# Side-chain replacements in a nanobody designed against a DivIVA domain-containing protein

The target was a DivIVA domain-containing protein from Actinomycetes, and the sequence used may represent one domain of it. The binding site was largely helical and extended to the C-terminal end of the chain.

Target sequence: MRTAGSGTGCPERPGIVATFAKTGVWRRGYDIDAVDAFFDKAKKLYQEEELSVELEVEKIRTVAFKLVRNGYDTSEVDHALDRLEQACWQRQRAQVVSGVGSQEWLTRAYESASSLYPRLNRPRGERFRAPNKGQGYKRPEVDDLLDRLALYFDGKGDMSAGEVTNSSFTMTRKSNGYDVAVVDVYLDRASSVLQAVE

Starting nanobody (VHH) sequence: EVQLVESGGGLVQPGGSLRLSCAASGYSISDFIMGWYRQAPGKGREFVAAIFLGGLTLYADSVKGRFTISRDNSKNTVYLQMNSLRAEDTAVYYCAARTLSERPRDYWGQGTQVTVSS

Here is the predicted structure of the unmutated complex.
Amino acid sequence: MRTAGSGTGCPERPGIVATFAKTGVWRRGYDIDAVDAFFDKAKKLYQEEELSVELEVEKIRTVAFKLVRNGYDTSEVDHALDRLEQACWQRQRAQVVSGVGSQEWLTRAYESASSLYPRLNRPRGERFRAPNKGQGYKRPEVDDLLDRLALYFDGKGDMSAGEVTNSSFTMTRKSNGYDVAVVDVYLDRASSVLQAVE
Amino acid sequence: EVQLVESGGGLVQPGGSLRLSCAASGYSISDFIMGWYRQAPGKGREFVAAIFLGGLTLYADSVKGRFTISRDNSKNTVYLQMNSLRAEDTAVYYCAARTLSERPRDYWGQGTQVTVSS
Repeated sequence: MRTAGSGTGCPERPGIVATFAKTGVWRRGYDIDAVDAFFDKAKKLYQEEELSVELEVEKIRTVAFKLVRNGYDTSEVDHALDRLEQACWQRQRAQVVSGVGSQEWLTRAYESASSLYPRLNRPRGERFRAPNKGQGYKRPEVDDLLDRLALYFDGKGDMSAGEVTNSSFTMTRKSNGYDVAVVDVYLDRASSVLQAVE
Repeated sequence: EVQLVESGGGLVQPGGSLRLSCAASGYSISDFIMGWYRQAPGKGREFVAAIFLGGLTLYADSVKGRFTISRDNSKNTVYLQMNSLRAEDTAVYYCAARTLSERPRDYWGQGTQVTVSS
């Protein structure tokens, strides 16, 4: 929940050749040069002591890559983007929390709100990735909360930011669970959006 | 593809009202989070209001209580009712459509001028 001090979160992964699997000529993947350029720039910007505005969570979330034959596997790249977003979200939130309740933070929460919808539209059990190691959140419990969130955004039912913030989930084996960090970042974002809307 | 056309701007005295319209074509506005932004001379573009698919709304603090965003999906149009206008509301107002994606795109209209002058 609370971020540690400086320098934690993002994997220190160099922009070394072939960091992601390629799809082969019969399938499309992300353009290799674009992905490599993005992560090389992101690595440099992330290593700054103060998070660059060029590496804000919104910019990670909005990056787009062309699909080409024999490109990088989209699932692997998307997972790396999620990890980078998670790390940068924690740093960005820590920087903003010193000015708690600022209108700018609420406005930025609106700008990120569009990202909440894709996971709400995924089938139950498929909304988040499994943890790499250890335990994860029990999928049906997370899915039940997201179903309520989806209904609320459809104008049905009630939900408050407090209900999201105070949610807790049973831990389960990684094969049966959702990655804790990815869910926590999503729910933090959802809570911020819920605080902002009327 | 997505095209947004704003209308309803003009010159108004302080305390007056205007209603902006944003007509969309190419896609249904029911598939987007719709919003209004404004840009005053010499300033960056700033958020004004947004309306979610289910009707939830969000407003910048500077316009709360004075502006109301609404949508009419059957006319594929978003509105901004602006009441109690002030000189600082003078700006070009832009309609925006944001895709529902982890990597969203924004589509912008060309803008409509609102001038509040005493």

Residues were numbered sequentially along each chain, not by an antibody scheme. In the starting model, the nanobody covered a helical face bearing target Y110, A113, S114 and Y117. Its second complementarity-determining region (CDR2) also reached target Y152, F153 and the terminal residues A196 to E198.

All structures and effects on binding were computed, not measured, with each outcome reflecting how a prediction model judged the interface. Each design was made from, and compared with, the best one so far, termed the baseline.

## 1. I33S

The CDR1 replacement I33S was predicted to destabilize the complex severely and was not kept. Binder I33 had rested against target Y110, A113 and S114, whereas the serine design could not be placed reliably on the target. Serine is small and polar, and it probably left this helical face without enough nonpolar cover.

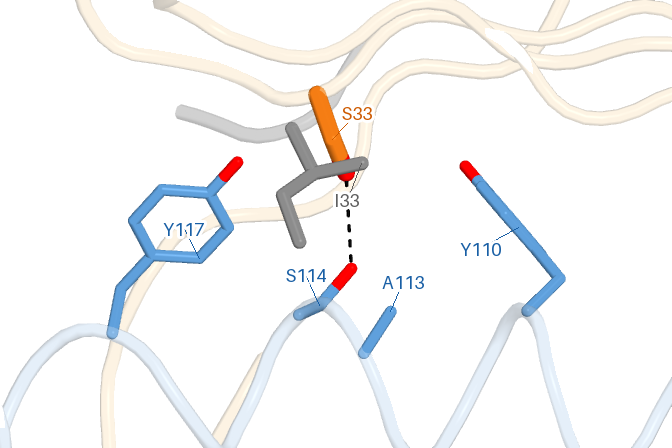
Binder I33S is shown with target Y110, A113, S114 and Y117, with the old side chain in gray, the new one in orange and target residues in blue. Dashes in these pictures mark polar contacts in a single prediction; some don't hold up in repeat predictions, and the text doesn't count them.

## 2. L56M/R103N

L56M/R103N, in CDR2 and CDR3 respectively, ranked far worse than the baseline and was discarded. Binder M56 lay against target Y152, F153 and V197, as the leucine had, and neither arginine nor asparagine at binder position 103 made a persistent target contact. Elsewhere, the main-chain hydrogen bond between binder S101 and target S114 disappeared. These modest changes did not explain the size of the penalty or show which replacement caused it.

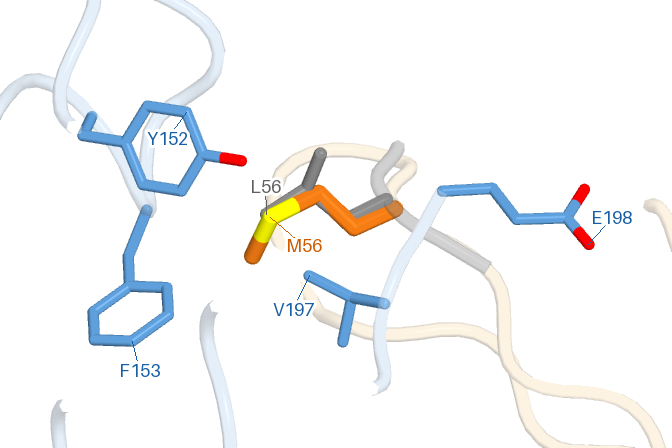
Binder L56M is shown with target Y152, F153, V197 and E198.

## 3. I33S/M34N

The calculation disfavored the CDR1 pair I33S/M34N, and the baseline stood. Binder S33 still touched target Y110 and formed a hydrogen bond to S114, but lacked the isoleucine's contact with A113. Binder N34 grazed target Y110, whereas M34 had had no consistent partner.

Binder E46 and L100 gained contacts with target Q103 and S114, respectively. However, binder F52 lost target V193 and V197, and binder T57 lost its main-chain hydrogen bond to target E198, suggesting a looser hold by CDR2. The penalty was milder than for I33S alone, for reasons the contacts left unclear.

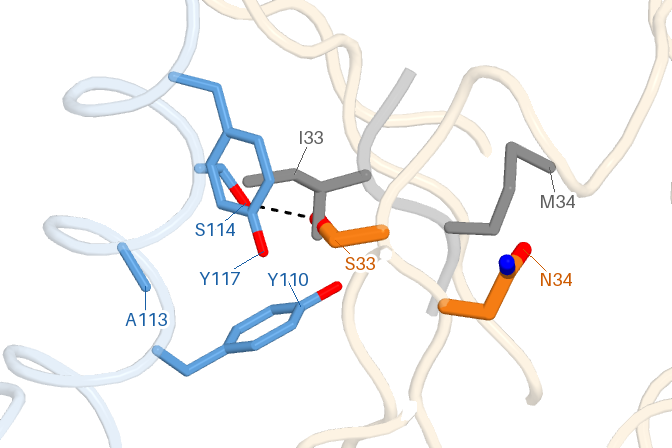
Binder I33S/M34N is shown with target Y110, A113, S114 and Y117.

## 4. T57N

With T57N in CDR2, the nanobody was predicted to bind much worse, so threonine was retained. The backbone of binder T57 had been hydrogen-bonded to that of target E198, but N57 only brushed target A196 and V197. Because the lost bond involved no side-chain atoms, the effect was probably indirect. Threonine is β-branched and favors an extended backbone, which may have aligned this segment with the target's C terminus.

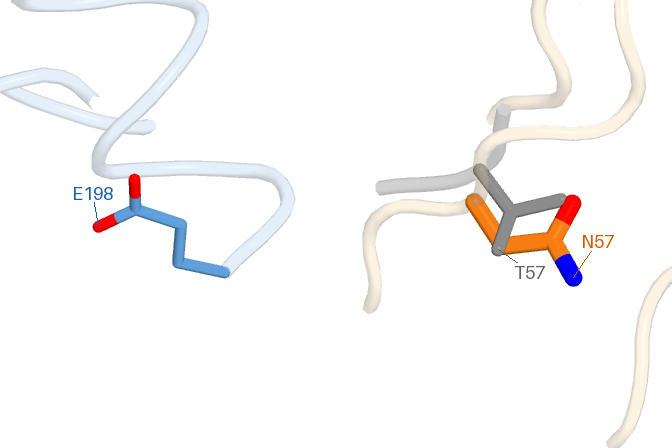
Binder T57N is shown with target E198.

## 5. A50Y

A50Y in CDR2 made the nanobody far less likely to bind, by the model, and was dropped. The methyl group of binder A50 had sat against target Y110, a ring also contacted by binder I33, Y37, F47 and L58. The tyrosine design yielded no dependable binding geometry, most likely because this crowded spot had no room for another aromatic ring.

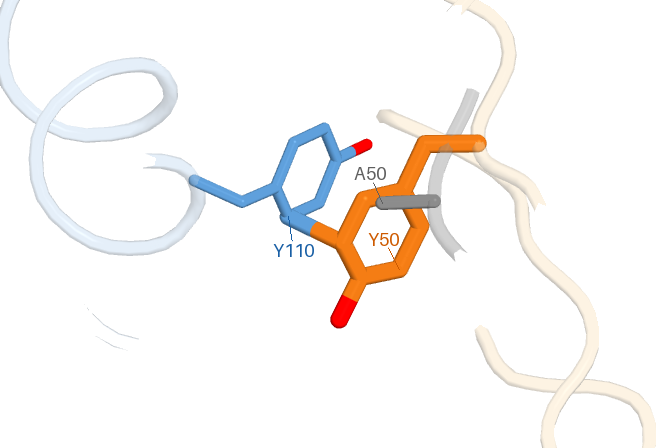
Binder A50Y is shown with target Y110.

## 6. F52S

The CDR2 replacement F52S was strongly disfavored by the calculation and was not carried forward. Binder F52 had spanned target A113, F153, V193 and V197, a hydrophobic patch assembled from three parts of the chain. With serine, the model found no convincing arrangement of the complex. A short hydroxyl-bearing side chain was presumably too small and too polar for this patch.

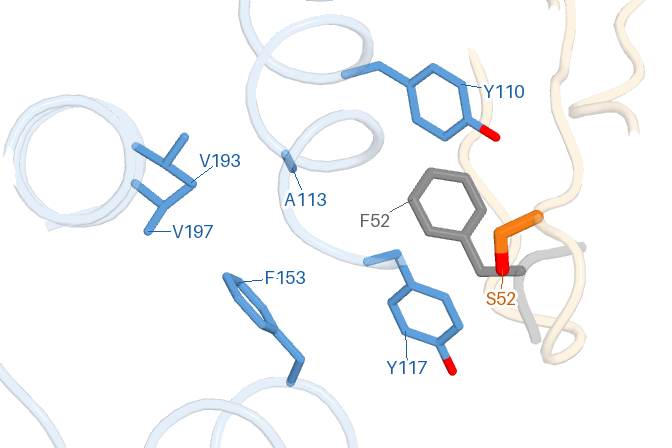
Binder F52S is shown with target Y110, A113, Y117, F153, V193 and V197.

## 7. L56Q

L56Q in CDR2 was predicted to stabilize the complex, and this design became the baseline. Binder Q56 preserved the leucine's contacts with target Y152, F153 and V197 and added a hydrogen bond to the backbone of Y152. The gain plausibly arose because glutamine can lay its methylene groups on a nonpolar surface while its amide reaches a polar main-chain group.

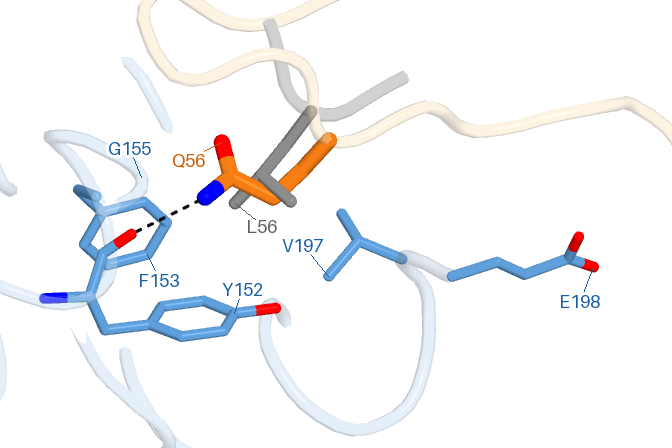
Binder L56Q is shown with target Y152, F153, G155, V197 and E198.

## 8. Q56Y

Q56Y, at the same CDR2 position, ranked far worse than the new baseline, so glutamine stayed. Binder Q56 had combined a hydrogen bond to the target Y152 backbone with packing against Y152, F153 and V197. The tyrosine design had no trustworthy placement. Its rigid ring may have been too bulky, and its hydroxyl was unlikely to reach the spot the amide had occupied.

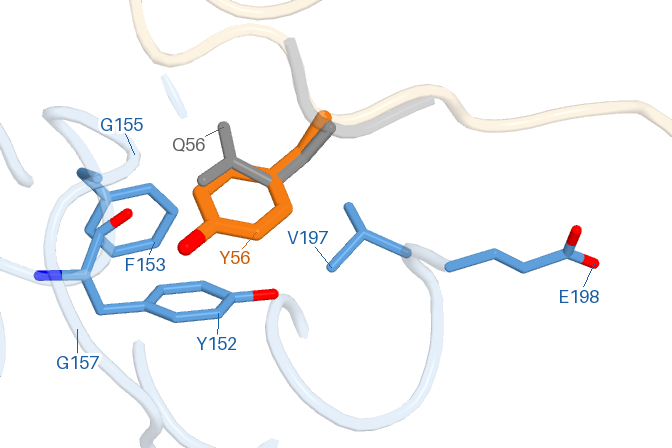
Binder Q56Y is overlaid on the earlier design's pose, with target Y152, F153, G155, G157, V197 and E198.

## 9. S101G/E102L

The CDR3 pair S101G/E102L was predicted to bind much worse and was set aside. In the baseline, binder S101 had made backbone hydrogen bonds with target S114, and binder E102 had formed a salt bridge with target R61. The new design could not be positioned with confidence. Leucine cannot form that charge pair, and glycine may have made the loop too flexible, but the two effects were not separated.

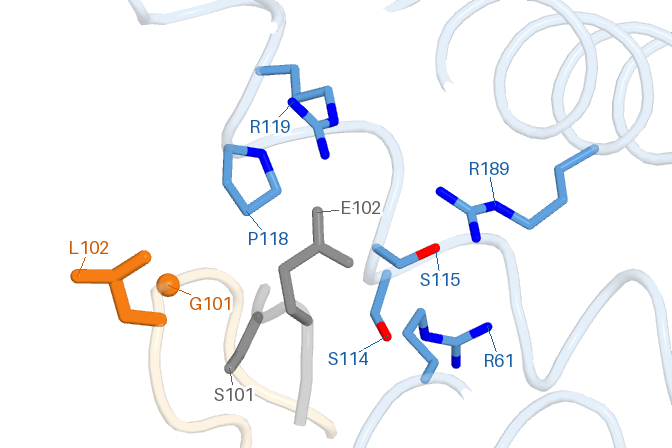
Binder S101G/E102L is overlaid on the earlier design's pose, with target R61, S114, S115, P118, R119 and R189.

## 10. F52L/L53K

The calculation favored F52L/L53K in CDR2, and both replacements joined L56Q in the baseline. Of the phenylalanine's target partners, A113, F153, V193 and V197, binder L52 kept only F153. Binder K53 lay along target Y117, as L53 had, and added a salt bridge to target D154. Binder L58 and Y59 also gained contacts with target V197 and E198, respectively.

Lysine appeared to suit its site by offering a hydrocarbon stem to the ring and a positive tip to the acid. Leucine at position 52, unlike the earlier serine, kept that position hydrophobic. Neither replacement was tested alone, so the gain could be assigned only to the pair.

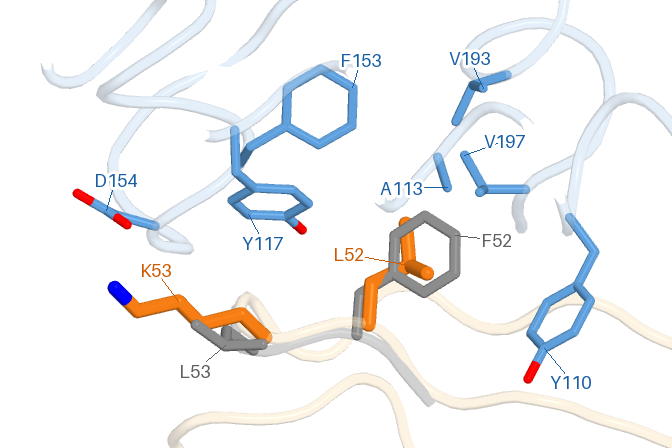
Binder F52L/L53K is shown with target Y110, A113, Y117, F153, D154, V193 and V197.

## 11. L58E/E102P

By the model, L58E/E102P, in CDR2 and CDR3, was far less likely to bind, and the baseline was unchanged. Binder L58 had nestled against target Y110, A196 and V197, while binder E102 in this baseline had touched target P118 and paired with R122. No reliable complex emerged after the replacements. Glutamate would bring a charge into mostly nonpolar surroundings, and proline would remove a salt bridge and constrain the loop. Either or both could have been responsible.

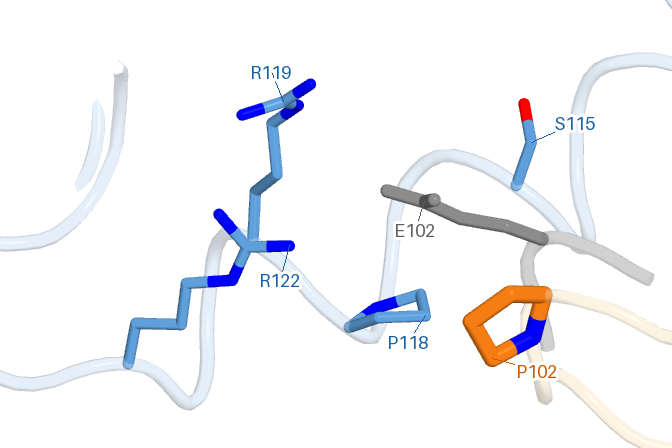
Binder E102P is overlaid on the earlier design's pose, with target S115, P118, R119 and R122.

## 12. I33V

I33V in CDR1 ranked about level with the baseline and was not adopted. Binder V33 kept the isoleucine's contacts with target Y110 and S114 but did not reach A113. Binder K53 gained a backbone hydrogen bond to target Y117, and binder L100 came to touch target S114. Taken with the serine designs, this suggested that a branched nonpolar side chain mattered more here than its exact length.

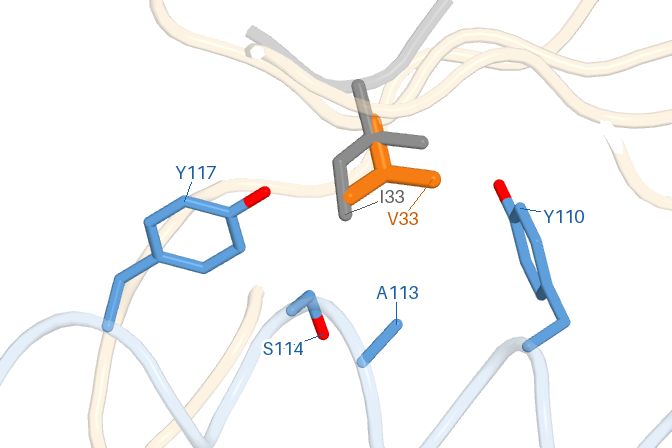
Binder I33V is shown with target Y110, A113, S114 and Y117.

## 13. A50P

The design carrying A50P in CDR2 was predicted to bind better and became the baseline. Binder P50 rested on target Y110, as alanine had, but the surrounding contacts shifted. Binder I33 exchanged target A113 for Y117, while binder Y37 and R98 lost their packing against target Y110 and S114, respectively. In the binder framework, E46 gained a contact with target Q103, and F47 gained a backbone hydrogen bond to the same residue.

Proline is compact and probably fitted where tyrosine could not. Its ring may also have adjusted how the nanobody sat on the helix, although the contacts pointed to no single cause.

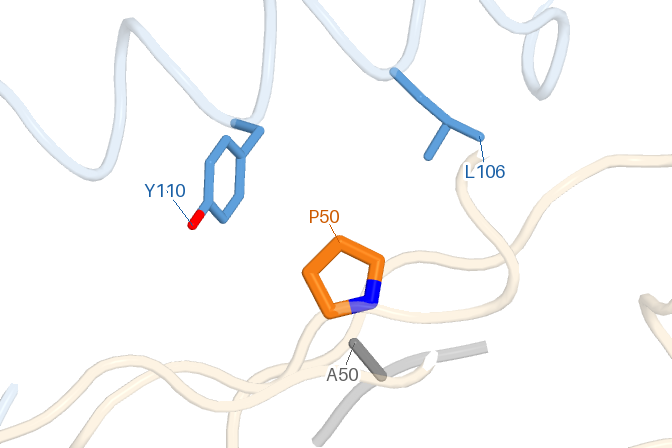
Binder A50P is shown with target L106 and Y110.

## 14. G54P/S101P

G54P/S101P, in CDR2 and CDR3, was predicted to destabilize the complex greatly and was rejected. Binder G54 had shared a main-chain hydrogen bond with target F153, whereas binder S101 by now only skimmed target R61 and P118. The model gave no credible placement for the new design. Proline lacks an amide hydrogen and cannot adopt many conformations open to glycine, so disruption at position 54 was a plausible cause, though S101P may also have contributed.

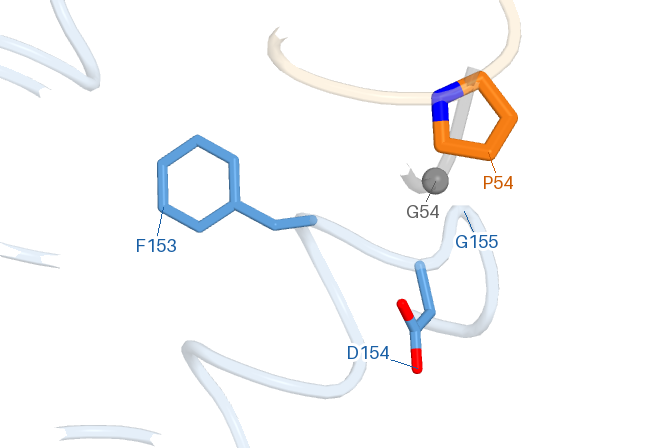
Binder G54P is shown with target F153, D154 and G155.

## 15. R98T

R98T in CDR3 ranked far worse, and arginine was retained. In the baseline, binder R98 had lain against target Y110, formed hydrogen bonds to Y110 and S114, and made a salt bridge with E111. T98 kept only a hydrogen bond to target Y110, presumably because threonine is short and uncharged.

Farther away, binder L58 lost target W105, and binder D61 lost both its packing and its main-chain hydrogen bond with target G101. New contacts from binder P50 and L58 to target L106 evidently did not compensate.

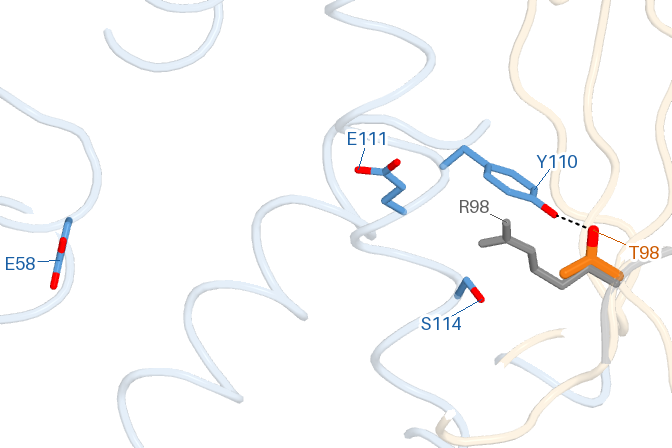
Binder R98T is shown with target E58, Y110, E111 and S114.

## Final design and interface preferences

The best design overall was design 13, which carried A50P/F52L/L53K/L56Q. It ranked far better than the starting nanobody, and its interface was predicted with confidence.

Final sequence: EVQLVESGGGLVQPGGSLRLSCAASGYSISDFIMGWYRQAPGKGREFVAPILKGGQTLYADSVKGRFTISRDNSKNTVYLQMNSLRAEDTAVYYCAARTLSERPRDYWGQGTQVTVSS

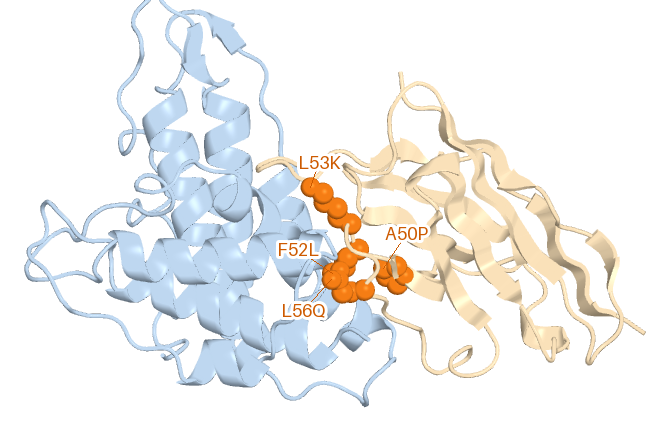
The whole final complex is shown with the target in pale blue, the binder in pale orange and the side chains that differ from the start as orange spheres.

The predictions favored nonpolar cover for the helical face around target Y110. This came from binder F47, isoleucine or valine at position 33, and a compact residue at position 50, where proline was preferred to alanine. Binder R98 added a long, positive side chain that reached target Y110, E111 and S114, while the acidic binder E102 paired with target R122.

Around target F153 and the C terminus, the calculation favored hydrophobic residues at binder positions 52 and 58, alongside side chains that both packed and made a polar bond. Binder K53 did so with target Y117 and D154, and binder Q56 with target Y152. Binder G54 and T57 supplied main-chain hydrogen bonds to target F153 and E198, respectively.

The predictions argued against serine at binder positions 33 and 52, tyrosine at 50 and 56, asparagine at 57 and threonine at 98. L56M/R103N, S101G/E102L, L58E/E102P and G54P/S101P were also strongly disfavored, although only as pairs. Overall, the model preferred a binder that kept the hydrophobic center covered without crowding it, preserved the CDR2 backbone bonds, and met nearby polar groups with complementary side chains.